Designing a minibinder against spermidine N(1)-acetyltransferase

The target is spermidine N(1)-acetyltransferase from an unclassified Chloroflexota bacterium.

Target sequence: MYYNGKLIRLRPPEAEDVPLFVHWLSNPELRYYVTVRYISEALERRWFEGLVPSTGGAAPDRLHFVIETLEGAQPIGVIGLDGINWRDRNAEFGIIIGDPDFWGKGFGSDALLAILNVGFCWFNLHRIFLHVVGENTRAIRAYEKCGFKHEGRLRDAVFIDGAYHDLLLMSVLAEEFINTP

Starting binder sequence: SEAAERAREQMAQAAENAEYFKGHYAEQDPALREFLQILIETDGKPTKEQIRRILKKTRNPFLKRLLKAVLQ

Structure prediction before any mutation:
Amino acid sequence: MYYNGKLIRLRPPEAEDVPLFVHWLSNPELRYYVTVRYISEALERRWFEGLVPSTGGAAPDRLHFVIETLEGAQPIGVIGLDGINWRDRNAEFGIIIGDPDFWGKGFGSDALLAILNVGFCWFNLHRIFLHVVGENTRAIRAYEKCGFKHEGRLRDAVFIDGAYHDLLLMSVLAEEFINTP
Amino acid sequence: SEAAERAREQMAQAAENAEYFKGHYAEQDPALREFLQILIETDGKPTKEQIRRILKKTRNPFLKRLLKAVLQ
Repeated sequence: MYYNGKLIRLRPPEAEDVPLFVHWLSNPELRYYVTVRYISEALERRWFEGLVPSTGGAAPDRLHFVIETLEGAQPIGVIGLDGINWRDRNAEFGIIIGDPDFWGKGFGSDALLAILNVGFCWFNLHRIFLHVVGENTRAIRAYEKCGFKHEGRLRDAVFIDGAYHDLLLMSVLAEEFINTP
Repeated sequence: SEAAERAREQMAQAAENAEYFKGHYAEQDPALREFLQILIETDGKPTKEQIRRILKKTRNPFLKRLLKAVLQ
């Protein structure tokens, strides 16, 4: 899938992207944003290979895309849907903006709106949800602005740098998703 | 109108990805599947009658909103 937002394009991941994924996930500042970690090229390549179906029969339950800038075609992150239940029309959302130069500048929010449009309009999903570390106030505010609602707090759900942290559960329903520029 | 122009742009981008979306759509929406097929067959330029036919069938609120905007 090649799908444009206003600042970014979502494109299929390629094998050549894997070293860049490893580089991003090696950044300790990203650990508070990532609930699943792949810290070696071998592990990250296995994750990438899991995105390519060995057959073409069934719709996959995991779809991930590289976030690329429209200006300059620069890969800056990964976004996707996991645990896709096509019957219940439900999926978990995840995003990594790997390049800190692109944090807080609207690229993440543009990518989020793009995947929500695809998920709700073209995949006909009903519900998209996420987990976010409770200390990640920037991401929480961005999700609230995109219409995500709080559903719960998972106490001591993740262990990061020698301490337990809560995960917040947030979601948005298809009818709650507002058309935004 | 601006809303109608945005809807046509979104429909054009859906047409570019229609084979992909058709392979990953939820099974419960035959009207969405039919619309994606129309986008493939018409190269992203469905007739107003084709749009009205889908609009009458669909229960997908985003597809309804999109198609109503395109018809304006």

Every structure and every effect on binding described here comes from computation, not from experiment.

Trial 1. Q13M/F21R changes two residues in the binder's first helix. Gln13 lies against target Tyr3 and Asn4 and hydrogen-bonds to the Asn4 backbone, while Phe21 sits among target Met1, Tyr3, Val118, Trp122 and Phe123. The variant ranks far worse than the starting design, which remains the baseline. No reliable bound structure emerges. Methionine cannot supply the glutamine's hydrogen bond, and arginine brings a charge into a hydrophobic cluster, so either change could be responsible.

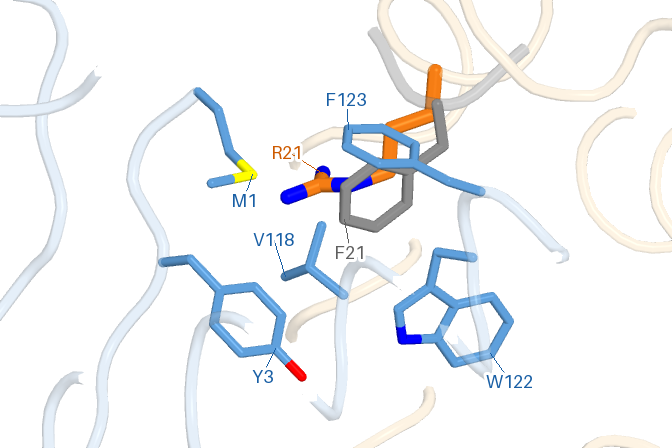
F21R laid onto the baseline pose near target Met1, Tyr3, Val118, Trp122 and Phe123, with the old side chain gray, the new one orange and target residues blue. Each close-up shows one of several predicted models, with close polar atoms joined by dashes; some don't hold up in repeat predictions, and the text doesn't count them.

Trial 2. D29L replaces an aspartate in the loop after the binder's first helix, where it only grazes target Asn124. The predicted loss is large, and the variant cannot be placed on the target with confidence. So light a contact does not explain this. Aspartate just ahead of a helix often stabilizes its first turn, and leucine may remove that support.

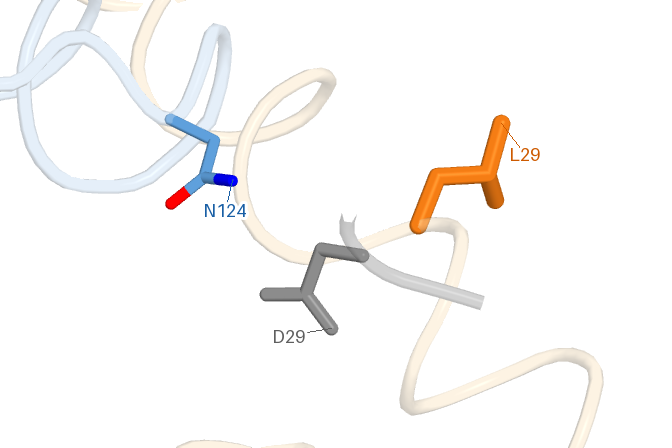
D29L laid onto the baseline pose beside target Asn124.

Trial 3. Y20F removes the hydroxyl from binder Tyr20, a first-helix residue resting on target Met1, Phe65 and Phe123. The change is predicted to be harmless but brings no clear gain, so the baseline keeps tyrosine. Phenylalanine touches the same residues, which suggests that the ring does the work here.

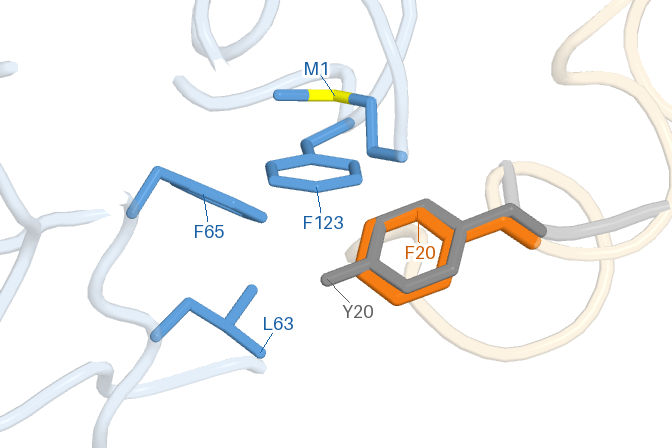
Y20F with target Met1, Leu63, Phe65 and Phe123.

Trial 4. A14M/F21Y enlarges two side chains in the binder's first helix. Ala14 lies against target Trp122, and Phe21 occupies the hydrophobic cluster that includes the same tryptophan. This variant is expected to be a much weaker binder, and it is dropped. Its position on the target is uncertain. Methionine may not fit where alanine did, or the tyrosine hydroxyl may be buried without a partner, but the trial cannot separate the two.

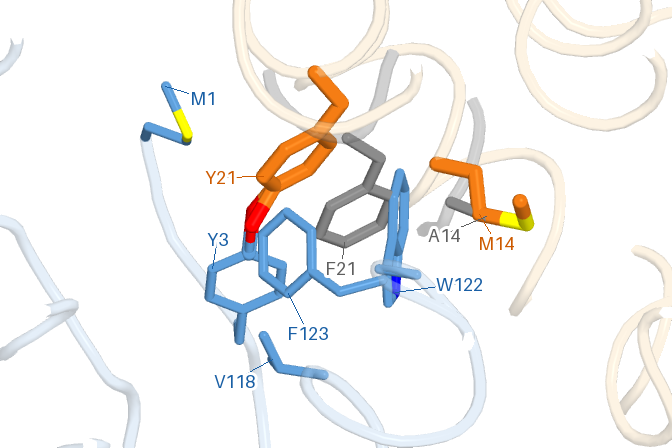
F21Y and A14M with target Met1, Tyr3, Val118, Trp122 and Phe123.

Trial 5. Y25M/A26P alters the loop leaving the binder's first helix. Tyr25 only brushes target Trp86, Trp122 and Phe123, and Ala26 has no consistent contact. The pair ranks better and becomes the baseline. Met25 now settles against target Trp86 and Phe123, and Pro26 meets target Ala59 and Trp86, although binder His24 loses touch with target Leu63. A flexible methionine may fit between the aromatic rings more easily than tyrosine, while proline offers a nonpolar surface and may stiffen the loop. The credit belongs to the pair.

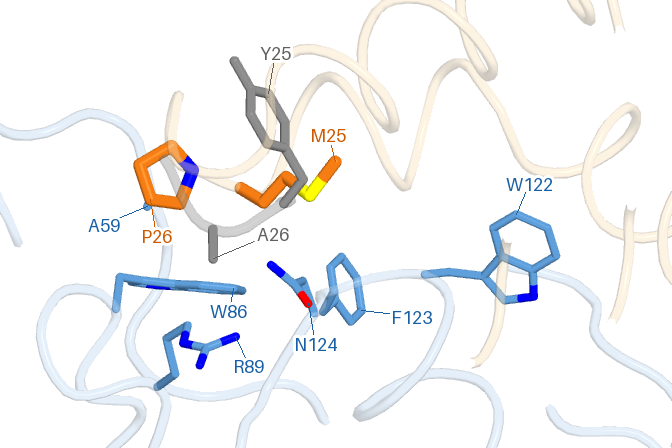
Y25M and A26P with target Ala59, Trp86, Arg89, Trp122, Phe123 and Asn124.

Trial 6. F62V shrinks a residue in the binder's fourth helix. Phe62 contacts target Phe120, Cys121, Ala174, Phe177 and Ile178. The result is a large predicted gain, and valine joins the baseline. Val62 keeps Phe120, Cys121 and Ala174 but no longer reaches Phe177 or Ile178, and binder Arg65 loses its hydrogen bond to the Ile178 backbone. In exchange, binder Pro61 meets target Ala174 and Glu175, and binder Leu32 meets target Asn124. The bulky ring may have been holding the neighboring surfaces apart.

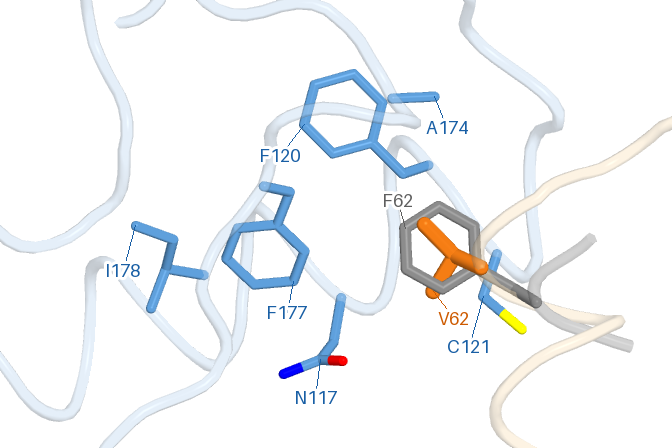
F62V with target Asn117, Phe120, Cys121, Ala174, Phe177 and Ile178.

Trial 7. F21L/L32F trades an aromatic side chain for an aliphatic one and does the reverse in the binder's second helix. Phe21 touches target Met1, Val118, Trp122 and Phe123, and Leu32 touches target Trp122 and Asn124. The combination is predicted to be very harmful and is not kept. Leu21 retains only Trp122 and Phe123, and Phe32 only Trp122. Binder Tyr20 also leaves target Phe65 and Phe123, and binder Leu36 leaves Trp122, with new contacts forming only toward the target's C-terminus. Shape appears to matter in this core, since both replacements are still hydrophobic.

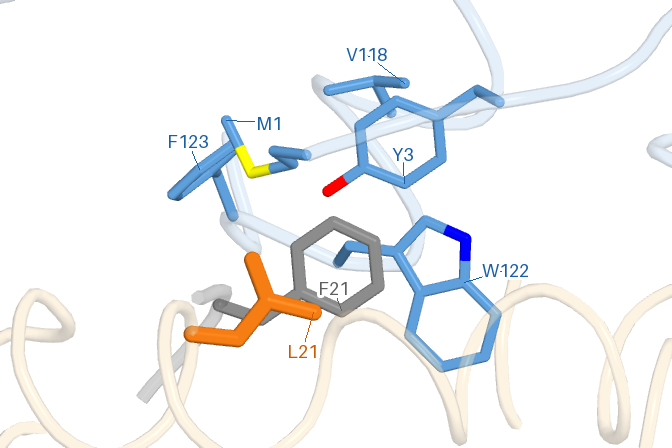
F21L with target Met1, Tyr3, Val118, Trp122 and Phe123.

Trial 8. F35Y adds a hydroxyl to binder Phe35, which presses on target Trp122 from the second helix. The variant ranks far worse, leaving the baseline as it is. No dependable complex is found. A likely reason is that this ring is tightly enclosed, leaving the hydroxyl without room or a hydrogen-bond partner. The same small chemical difference that hardly matters at binder position 20 is decisive here.

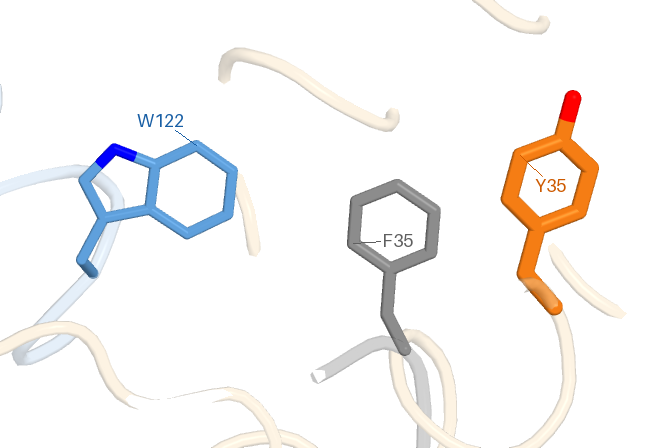
F35Y laid onto the baseline pose beside target Trp122.

Trial 9. Y20I/M25I puts isoleucine at two binder positions. Tyr20 rests on target Met1, Phe65 and Phe123, and Met25 on target Trp86 and Phe123. A weaker binder is expected, so neither change is carried forward. Ile20 reaches only Met1 and Ile25 only Phe123. Binder His24 picks up Trp86, but binder Phe21 loses target Val118 and binder Pro26 loses target Ala59. The short, branched side chains probably cannot span the distances that tyrosine and methionine cover.

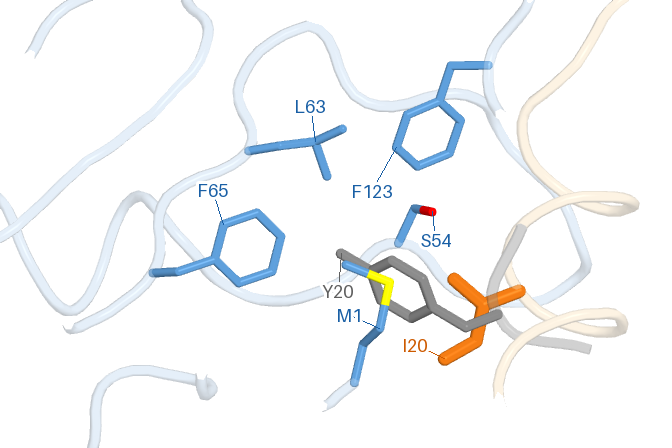
Y20I with target Met1, Ser54, Leu63, Phe65 and Phe123.

Trial 10. N17Q/D29G lengthens one binder side chain and removes another. Asn17, in the first helix, touches target Met1 and hydrogen-bonds to the backbone of target Tyr2, while Asp29 grazes target Asn124. The pair ranks worse and is set aside. Gln17 keeps the hydrogen bond but leans on Tyr2 instead of Met1, and binder Tyr20 loses target Phe65. Gly29 remains at the fringe of Asn124. The longer amide may shift the first helix, or glycine may loosen the loop, which would fit a structural role for Asp29.

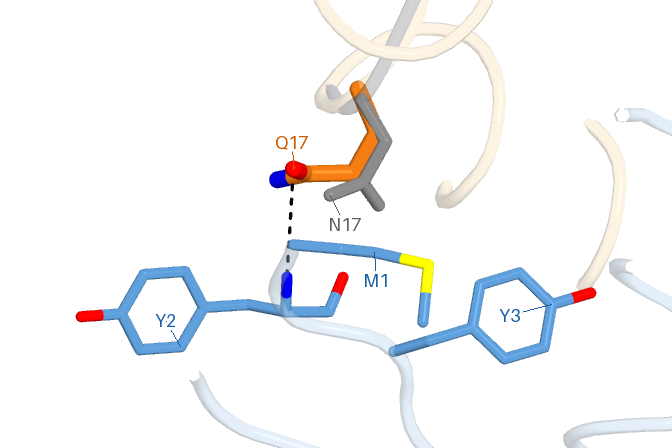
N17Q with target Met1, Tyr2 and Tyr3.

Trial 11. Q10E/H24Q changes residues toward opposite ends of the binder's first helix. In the baseline, Gln10 makes only marginal contact with target Tyr3, Asn117, Trp122 and Asn179, and His24 lies against target Pro60, Leu63 and Phe123. The pair is predicted to be helpful and forms the new baseline. Glu10 hydrogen-bonds to Tyr3, Asn117 and Trp122 and also lies against both aromatic rings. Gln24 keeps Leu63 and Phe123 but not Pro60, while binder Tyr20 loses target Phe123 and binder Gln28 loses target Arg89. A carboxylate is well suited to accepting hydrogen bonds from phenol, amide and indole groups. That network is a plausible source of the gain, though Q10E is not tested alone.

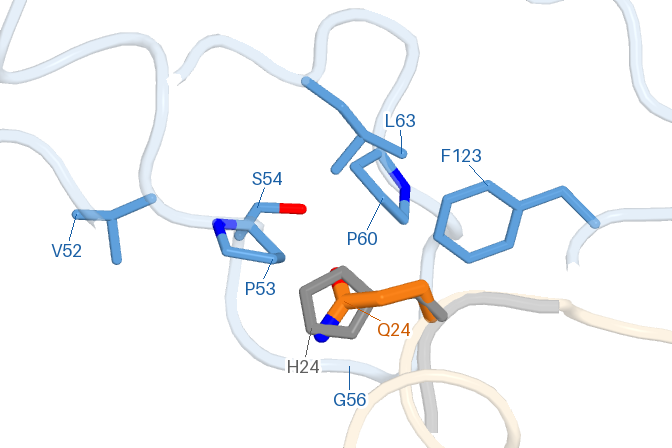
H24Q with target Val52, Pro53, Ser54, Gly56, Pro60, Leu63 and Phe123.

Trial 12. N17I/F21W makes one first-helix residue nonpolar and enlarges another. Binder Asn17 touches target Met1 and bonds to the Tyr2 backbone, and binder Phe21 contacts target Met1, Val118, Trp122 and Phe123. A large predicted loss follows, and the baseline stands. Ile17 touches Met1 and Tyr3 but cannot make the hydrogen bond. Trp21 keeps only Phe123 of the old partners and moves to target Pro60 and Leu63. Binder Gln24 loses Leu63 and Phe123, and binder Tyr20 loses target Phe65, although binder Gln28 regains target Arg89. The indole seems too large for the site and may displace its neighbors, with the missing hydrogen bond possibly adding to the cost.

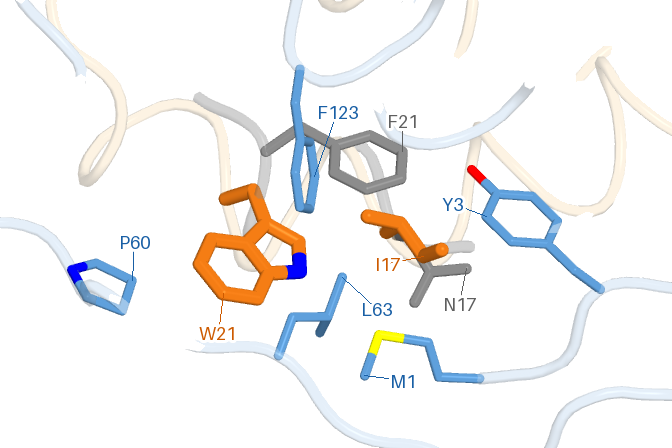
F21W and N17I, with the old binder laid onto the new pose, near target Met1, Tyr3, Pro60, Leu63 and Phe123.

Trial 13. V62F restores the original residue in the binder's fourth helix, where Val62 touches target Phe120, Cys121 and Ala174. The reversal ranks worse, so valine stays. Phe62 again reaches Phe177 and Ile178, the hydrogen bond from binder Arg65 returns, and binder Phe21 gains target Tyr3. However, binder Pro61 loses target Ala174 and Glu175, and binder Leu39 loses target Trp122. As in trial 6, the extra reach of phenylalanine appears to come at the expense of the fit around it.

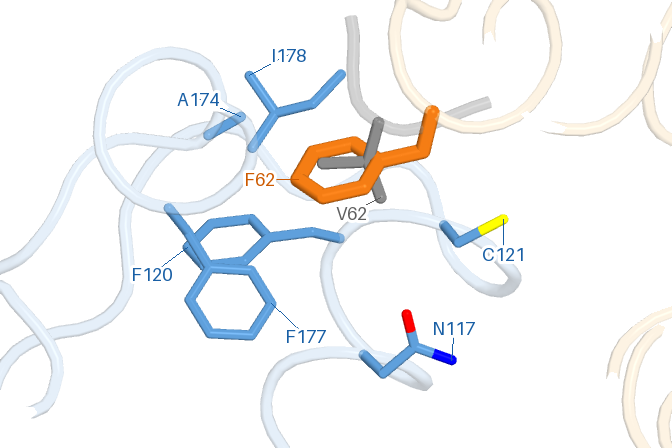
V62F with target Asn117, Phe120, Cys121, Ala174, Phe177 and Ile178.

Trial 14. L32A trims binder Leu32, which contacts target Trp122 and Asn124 from the second helix. The change is predicted to be very harmful and is discarded. Ala32 makes no lasting contact, and binder Glu10 no longer lies against Trp122. New contacts from binder Phe21 to target Tyr3 and binder Val62 to target Phe177 do not compensate. This single change shows the importance of the leucine, whose removal probably leaves a gap beside the tryptophan.

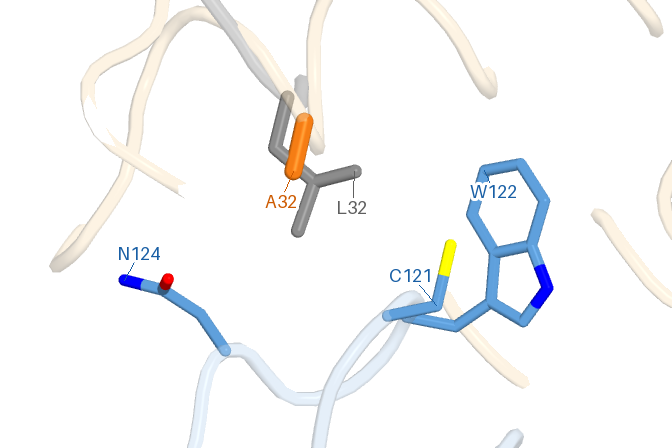
L32A with target Cys121, Trp122 and Asn124.

Trial 15. F21Y/V62A adds a hydroxyl at one binder site and removes two methyl groups at another. Phe21 contacts target Met1, Val118, Trp122 and Phe123, and Val62 contacts target Phe120, Cys121 and Ala174. The variant is expected to be a weaker binder and is not adopted. Tyr21 loses Val118 and Ala62 loses Ala174, so each may fit its site less well. Tyrosine at position 21 does allow a bound structure here, which hints that A14M contributed to the larger loss in trial 4, although the baselines differ.

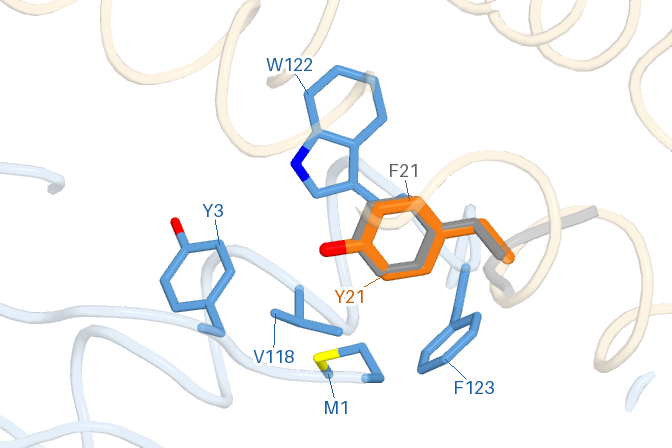
F21Y with target Met1, Tyr3, Val118, Trp122 and Phe123.

Trial 16. I54V shortens a residue in the binder's third helix that has no regular contact with the target. The variant ranks about the same, and the baseline retains isoleucine. Val54 also stays clear of the target, and the fold presumably tolerates the loss of one methyl group.

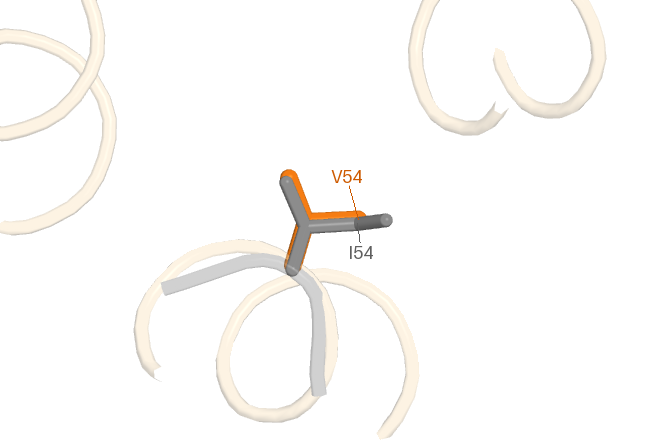
I54V, with no target residue close enough to be drawn.

Trial 17. L32M/L36N replaces two leucines in the binder's second helix. Both touch target Trp122, and Leu32 also touches target Asn124. The predicted loss is large, and the variant is rejected. No trustworthy binding arrangement is found. Asparagine is polar and favors helices less than leucine, so it may disturb both the helix and the packing around the tryptophan, but a contribution from methionine cannot be excluded.

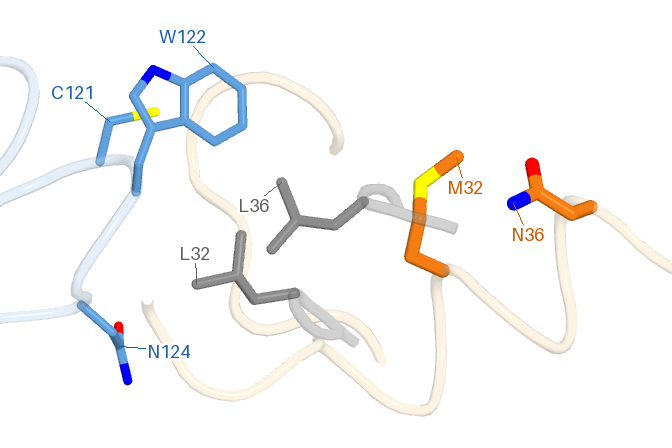
L32M and L36N laid onto the baseline pose near target Cys121, Trp122 and Asn124.

The best design overall is the baseline established in trial 11, carrying Q10E/H24Q/Y25M/A26P/F62V. It ranks far better than the starting design, and its interface is predicted with confidence.

Final binder sequence: SEAAERAREEMAQAAENAEYFKGQMPEQDPALREFLQILIETDGKPTKEQIRRILKKTRNPVLKRLLKAVLQ

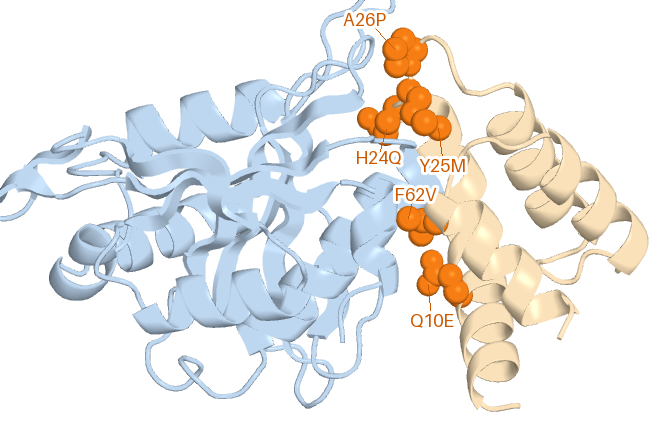
The whole final complex, with the target pale blue, the binder pale orange and the side chains that differ from the start shown as orange spheres.

The predictions favor a binder that encloses target Trp122 in closely fitted nonpolar side chains. Binder Ala14, Phe21, Leu32, Phe35, Leu36, Leu39, Leu63 and Leu66 all touch it. Single changes give the clearest support to Leu32 and Phe35. Phenylalanine also appears to suit position 21, where it links Trp122 to target Met1, Val118 and Phe123. Every variant that replaces it ranks worse, though each carries a second change.

Around this core, the predictions favor a compact valine at binder position 62, against target Phe120, Cys121 and Ala174, and an aromatic ring at position 20, with or without a hydroxyl. Met25 and Pro26 together suit the patch around target Trp86. The favored polar residues include Glu10, introduced with Gln24, which bonds to target Tyr3, Asn117 and Trp122. Gln13 and Asn17 bond to the backbone of the target's N-terminal segment, and binder Asn60 bonds to target Asn124 and the backbone of Phe120 and Cys121.

The predictions disfavor added charge or polarity in the hydrophobic core, a small side chain at binder position 32 and a bulky ring at position 62. They also argue against replacing binder Asp29, which seems to matter more than its light contact with the target suggests.